Nanobody design against a bacterial glyoxalase-like domain-containing protein

The starting design is a 113-residue nanobody that sits across a mostly loop-built surface of a bacterial glyoxalase-like domain-containing protein. Every structure and outcome described here is computed, and none comes from experiment.

Target sequence: MRFELDHLFVCTAPGAPEAEKLVEFGLHEGPPNRHPGQGTANRRFAFANAMIELLWVSDAHEAQSERARRTLLWERWSGREAEASPFGICLRPADSSSTEPPFPAWQYRPTYLPDPLLMYIGDAGIEEPMWVYLDFMRRSQS

Starting nanobody: DVQLQASGGGSVQAGGSLRLSCVASQNILSFLWMGWYRQVPGSQRERVALIYGGSLNYAGSVEGRFTISRDNAKNSIYLQMNNLKPEDSAVYYCRAMLDKDYWGQGTQVTVSS

The predicted pose of the binder on its target:
Amino acid sequence: MRFELDHLFVCTAPGAPEAEKLVEFGLHEGPPNRHPGQGTANRRFAFANAMIELLWVSDAHEAQSERARRTLLWERWSGREAEASPFGICLRPADSSSTEPPFPAWQYRPTYLPDPLLMYIGDAGIEEPMWVYLDFMRRSQS
Amino acid sequence: DVQLQASGGGSVQAGGSLRLSCVASQNILSFLWMGWYRQVPGSQRERVALIYGGSLNYAGSVEGRFTISRDNAKNSIYLQMNNLKPEDSAVYYCRAMLDKDYWGQGTQVTVSS
């Protein structure tokens, strides 16, 4: 079974002021997203078959909610300039045969995802990048 | 405020085809995902097809027969329904996620044997 990068995320200050530097560098900014119930929002930069997500906590109450708390996104974002790695690595299947994440994981069902979709979140602590496997994602055919 | 307008329903004989359209009041690339659901009287709405980013997801009962697509310039998603069966008869709804769930009004699909 093969995996490939779907996207990376980097925790940033609210509103991702760093995005202006990426535009200056020549990257193409796509539409932003919000993650209702998770308390995060992003600005995104797409490449041919991957994406960079600049991610911040937009709603601290939601990010600390029972459903979202185990993701450690609140802690990761809050500690991004100190003890936490600000990075996340989000993988997808390279083909349709993949059924399991390539690392030990727990199943996360954020309120913004429709059933039966879910994410697999790695067990690593916040000092390491957050590992995510998105078994429902495929390479974009734009 | 987001508005979704579904259309394209109608009556068709089994084996026939229909194409549903859903027009959004804003740029559809801003939605986290969009899709089609359907409801038969007395049942819950069920997923038919979703677009999440560039990825497509189908219910098993429609896979191979239905195709979801989008046209960003028209702020629209479509559902091409081929080889229709009587069990596909339902009210079809467009759904989108932005800051919360948004639902369009339904369009009726009736497939006669």

Residues are numbered sequentially along each chain, not by an antibody scheme. In the binder's CDR1, L29 rests on target P31, and L32 lies against target N33, H35 and Y112. Binder W33 hydrogen-bonds to the backbone of target Y112 and leans on P114. From the framework, R47 meets target P116, while L50 covers target P114 and L117. In CDR2, Y52 nestles among target L113, F136 and M137, and S55 touches target M137 and hydrogen-bonds to the backbone of R138. CDR3 places M97 against target Y112.

Each mutant is compared with the reference, the best design up to that point. All mutations are in the binder.

L29->D, in CDR1, ranks better than the starting design. The aspartate lies against target P31 just as the leucine does, so this contact appears not to need a hydrophobic side chain. The contacts do not explain the gain itself. D29 is carried forward.

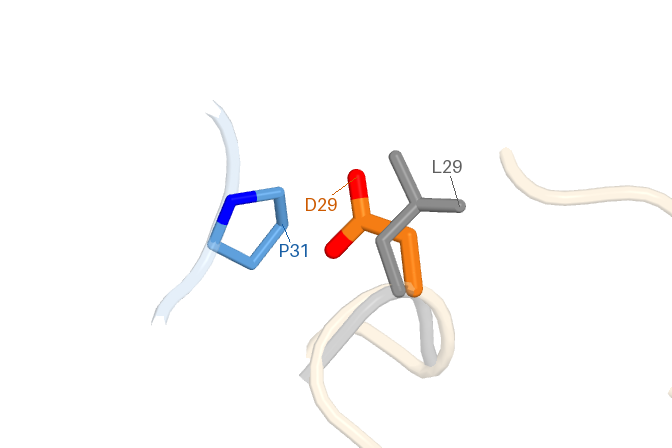
L29->D beside target P31, with the old side chain in gray, the new one in orange and target residues in blue. Here and below, any dashes link polar atoms that lie close in one sampled model; the text goes by what most predictions agree on, which may be fewer bonds.

S30->D/S55->Q is predicted to bind more tightly and becomes the reference. In CDR1, position 30 trades a backbone hydrogen bond to target N33 for glancing contact with P31, P32 and N33. In CDR2, the longer glutamine preserves the serine's interactions and also lies against target R138. Elsewhere, binder R47 gains a hydrogen bond to the backbone of target D115, Y52 reaches target L117, and L32 loses target H35. The added contacts may account for the gain, but neither mutation can be credited alone.

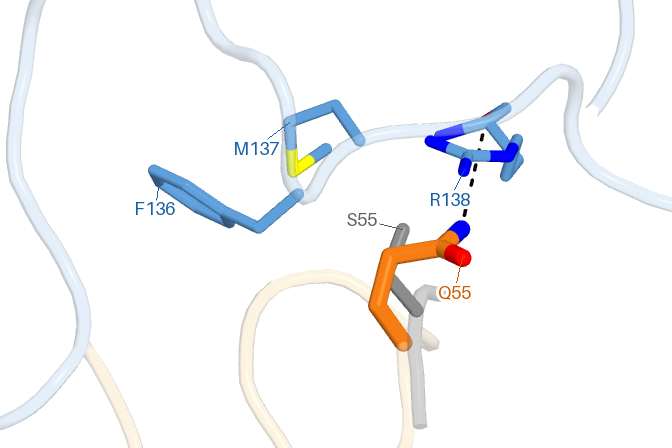
S55->Q with target F136, M137 and R138.

F31->Y, in CDR1, ranks far worse. The phenylalanine only grazes target N33, yet adding a hydroxyl leaves the nanobody without a reliable placement. So light a contact does not explain the loss; the ring's surroundings may be unable to accommodate a polar tip.

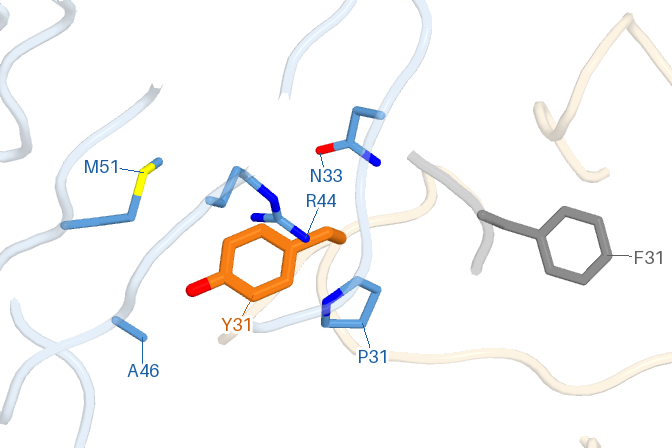
F31->Y overlaid on the reference pose, near target P31, N33 and R44.

L50->F/D99->G is predicted to be very harmful. In the reference, framework L50 touches target P114, and D99 in CDR3 lies against target R34. The mutant cannot be placed with confidence. A larger ring could crowd the proline, and glycine removes an acidic side chain from beside an arginine, so either mutation might be responsible.

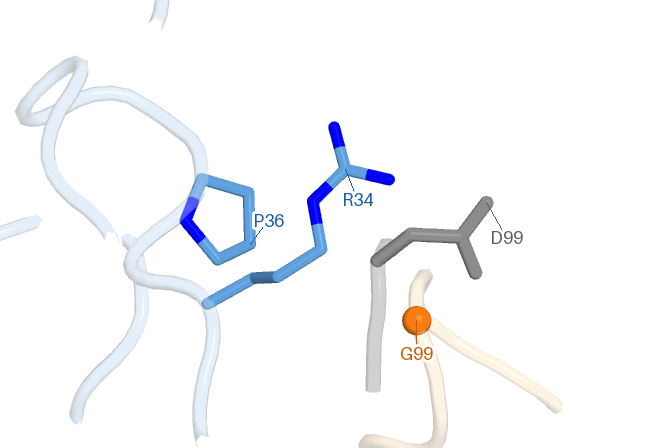
D99->G overlaid on the reference pose, with target R34 and P36.

With F31->E/D99->N, the design ranks far worse. E31 contacts target P31 and forms a salt bridge with target R44, while N99 has no lasting contact to replace the one with R34. The nanobody shifts: its L32 leaves target N33 and Y112, and its W33 loses the hydrogen bond to Y112 while settling against L113, L117 and F136. A new salt bridge apparently cannot make up for disturbing the original seating.

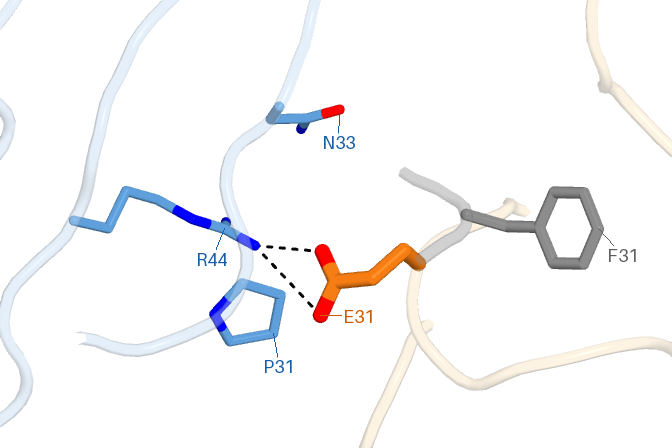
F31->E with target P31, N33 and R44.

The CDR2 pair Y52->W/Q55->R is predicted to bind much more weakly. In the reference, Y52 fits among target L113, L117, F136 and M137, and Q55 holds the backbone of target R138. No dependable pose emerges for the mutant. Tryptophan may be too bulky for that hydrophobic patch, and arginine brings positive charge near R138, but this pair does not separate the two effects.

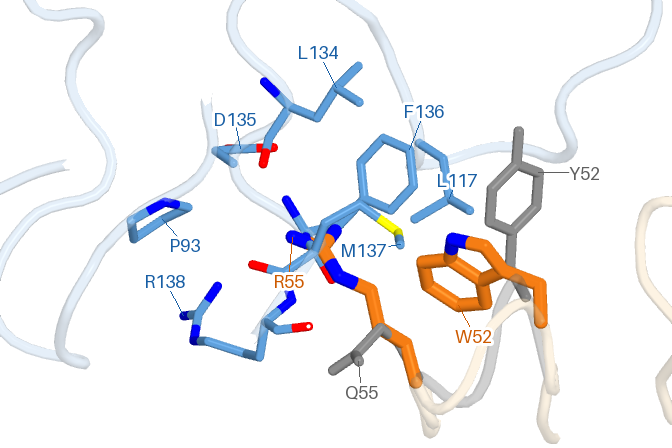
Y52->W/Q55->R overlaid on the reference pose, with target residues including L117, F136, M137 and R138.

L32->I/M97->S also ranks far worse. The original residues, from CDR1 and CDR3, both press on target Y112, with L32 also meeting target N33 and M97 meeting target P36. The mutant's placement is uncertain. Isoleucine branches closer to the backbone and serine offers much less nonpolar surface, so together they plausibly loosen the fit around Y112.

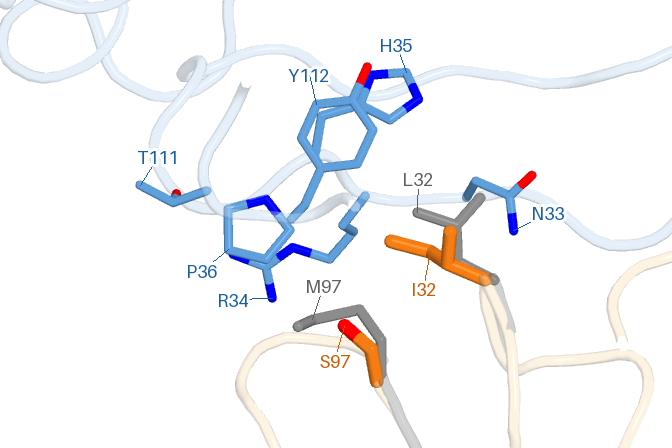
L32->I/M97->S overlaid on the reference pose, with target residues including N33, P36 and Y112.

G54->E/M97->L is predicted to be helpful, and both mutations join the reference. Where the CDR2 glycine has no consistent contact, glutamate reaches target S140, hydrogen-bonding to it and to the backbone of Q141. L97 keeps the methionine's contacts with target P36 and Y112, and binder L50 regains target L117. The new hydrogen bonds are an appealing explanation, although a less flexible hydrophobic residue at 97 could also contribute.

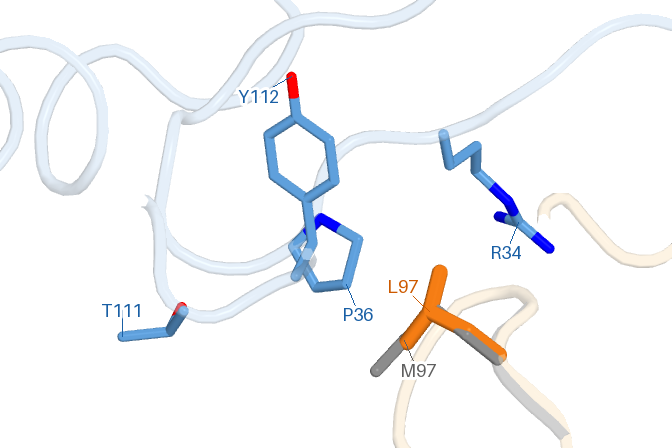
M97->L with target R34, P36, T111 and Y112.

On its own, Q55->R ranks far worse. Glutamine lies along target M137 and R138 and bonds to the latter's backbone, whereas the arginine mutant has no trustworthy pose. Since neutral serine and glutamine both fit here, repulsion from R138 or excess length is a likely cause. This mutation could be enough to explain the earlier Y52->W/Q55->R result.

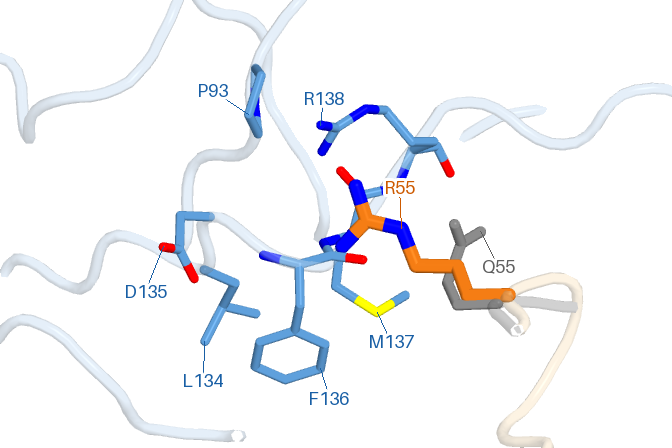
Q55->R overlaid on the reference pose, with target residues including F136, M137 and R138.

R95->K, in CDR3, is predicted to be harmless, ranking about level with the reference. Arginine only brushes target P114, and lysine makes no persistent contact. Keeping the charge at such a marginal site seems to change little, and R95 stays.

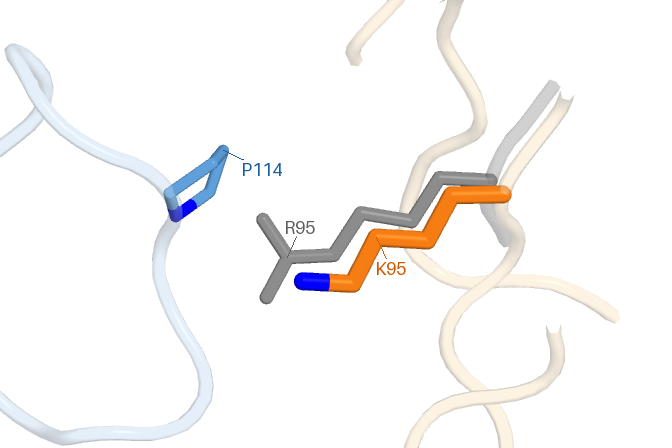
R95->K near target P114.

Y52->V/Q55->S is predicted to bind more weakly. Valine still touches target F136 and M137 but falls short of L113 and L117. Serine retains target M137 and the backbone hydrogen bond to R138, without the glutamine's further contact there. Binder E54 also loses its hydrogen bonds to target S140 and Q141, suggesting that shrinking these two side chains loosens neighboring parts of CDR2.

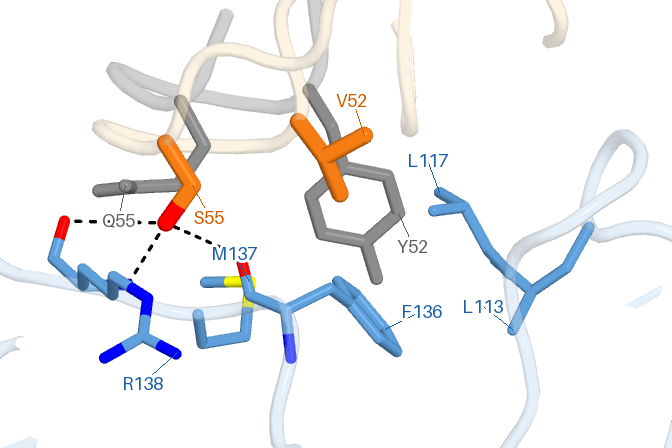
Y52->V/Q55->S with target L113, L117, F136, M137 and R138.

L32->F ranks far worse than the reference. Leucine sits against target N33 and Y112, but phenylalanine finds no stable contact and the nanobody moves. Binder W33 loses its hydrogen bond to target Y112 and takes up L113 and L117, which binder Y52 gives up. Binder F31 comes to rest on target P31. The ring is probably too large for the leucine's place.

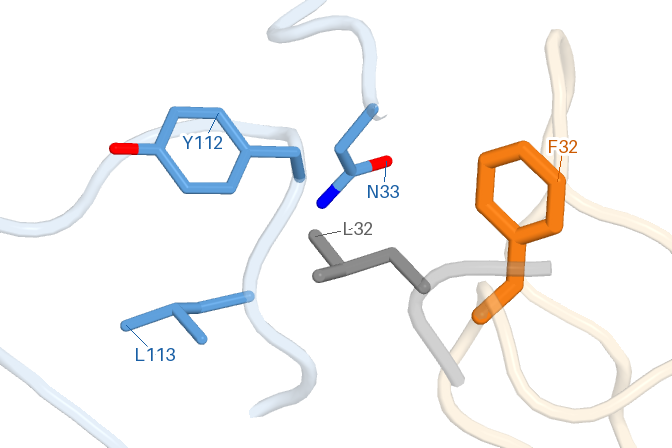
L32->F with target N33, Y112 and L113.

For L97->W, the prediction is much weaker binding. Leucine contacts target P36 and Y112, while the tryptophan mutant cannot be positioned reliably. A site that accepts methionine and leucine presumably lacks room for a broad, rigid indole.

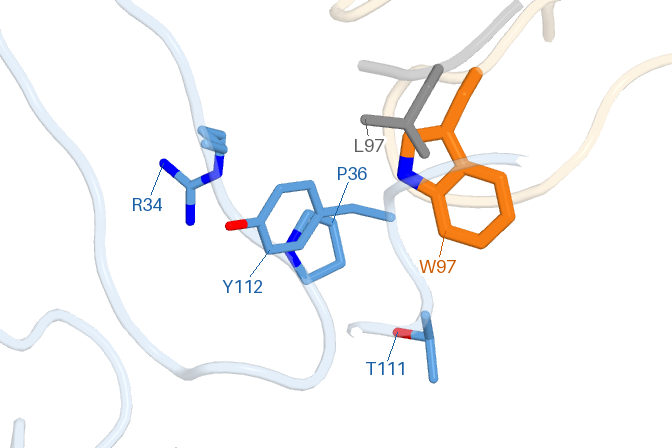
L97->W with target R34, P36, T111 and Y112.

Y52->W/L97->T is predicted to be strongly harmful. It enlarges the residue facing target L113, L117, F136 and M137, and puts a shorter, more polar one against target P36 and Y112. The resulting pose is too uncertain to interpret. Crowding at 52 and lost hydrophobic contact at 97 are both possible.

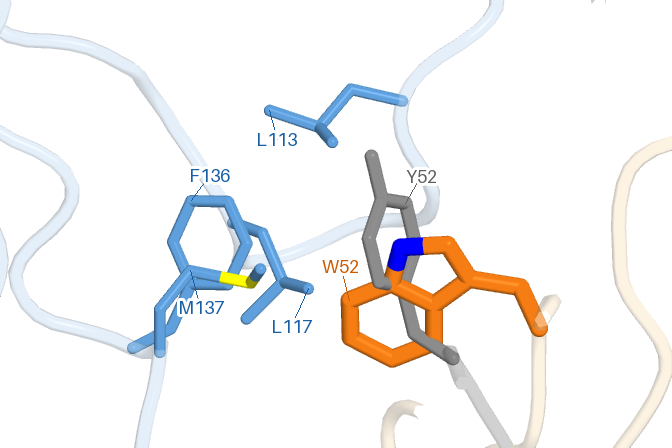
Y52->W with target L113, L117, F136 and M137.

The framework mutation L50->R ranks far worse. Leucine covers target P114 and L117, and with arginine no convincing placement is found. A long, charged side chain is probably costly to bury against these nonpolar residues, even with target D115 close by.

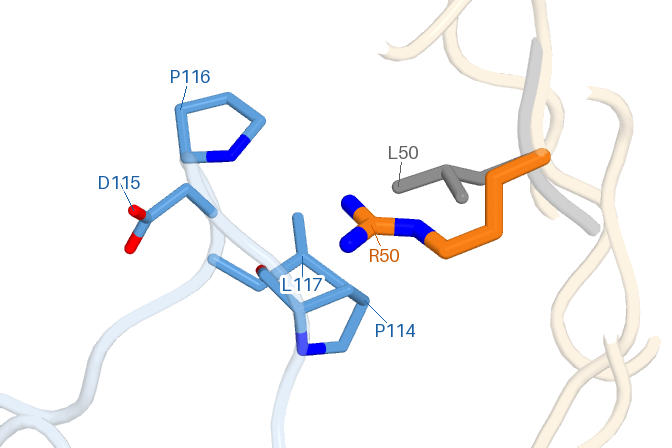
L50->R overlaid on the reference pose, with target P114, D115, P116 and L117.

Y52->K/L98->I is predicted to bind far more weakly. Y52 fills the patch formed by target L113, L117, F136 and M137, whereas L98 in CDR3 only skims target R34 and P36. The mutant has no well-defined pose. Replacing the aromatic ring with a charged chain is the likelier cause, though an effect of isoleucine on CDR3 cannot be excluded.

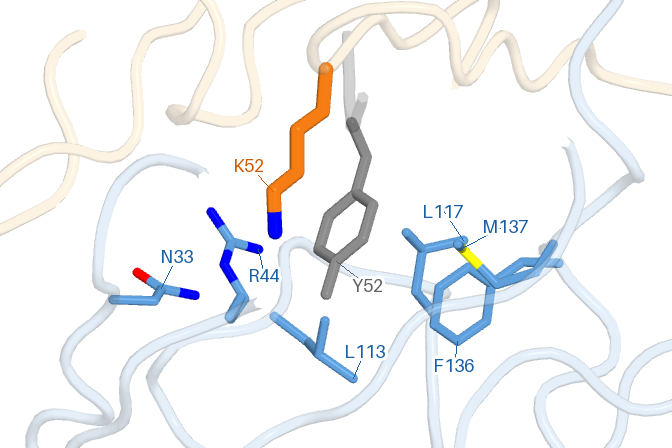
Y52->K with target residues including L113, L117, F136 and M137.

The best design overall is L29->D/S30->D/G54->E/S55->Q/M97->L. It ranks far better than the start, and its interface is predicted with confidence.

Final nanobody: DVQLQASGGGSVQAGGSLRLSCVASQNIDDFLWMGWYRQVPGSQRERVALIYGEQLNYAGSVEGRFTISRDNAKNSIYLQMNNLKPEDSAVYYCRALLDKDYWGQGTQVTVSS

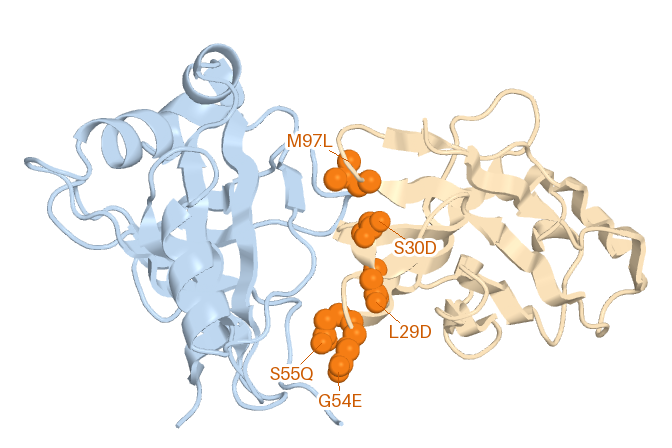
The whole final complex, with the target in pale blue, the binder in pale orange and side chains that differ from the start as orange spheres.

The predictions favor a closely fitted hydrophobic center on the target loop from Y112 to L117 and the adjacent F136 and M137. On the binder, that means leucines at 32 and 50, leucine or methionine at 97, and tyrosine at 52, although 52 is only ever changed alongside another position. Binder W33 is never mutated, but its hydrogen bond to the backbone of target Y112 disappears in both shifted, poorly ranked poses.

Around that center, the predictions favor polar and acidic binder residues: E54 toward target S140 and Q141, neutral Q55 along target R138, D99 beside target R34, and aspartates at 29 and 30. Of these, only D29 shows a benefit in isolation. Binder R47 and N57 complete the rim at target P116, and F31 is best retained despite its light contact. The changes to avoid are large aromatics at 32 or 97, arginine at 50 or 55, and tyrosine at 31. On the weaker evidence of paired mutations, so are small polar residues at 97 and replacements for Y52 or D99.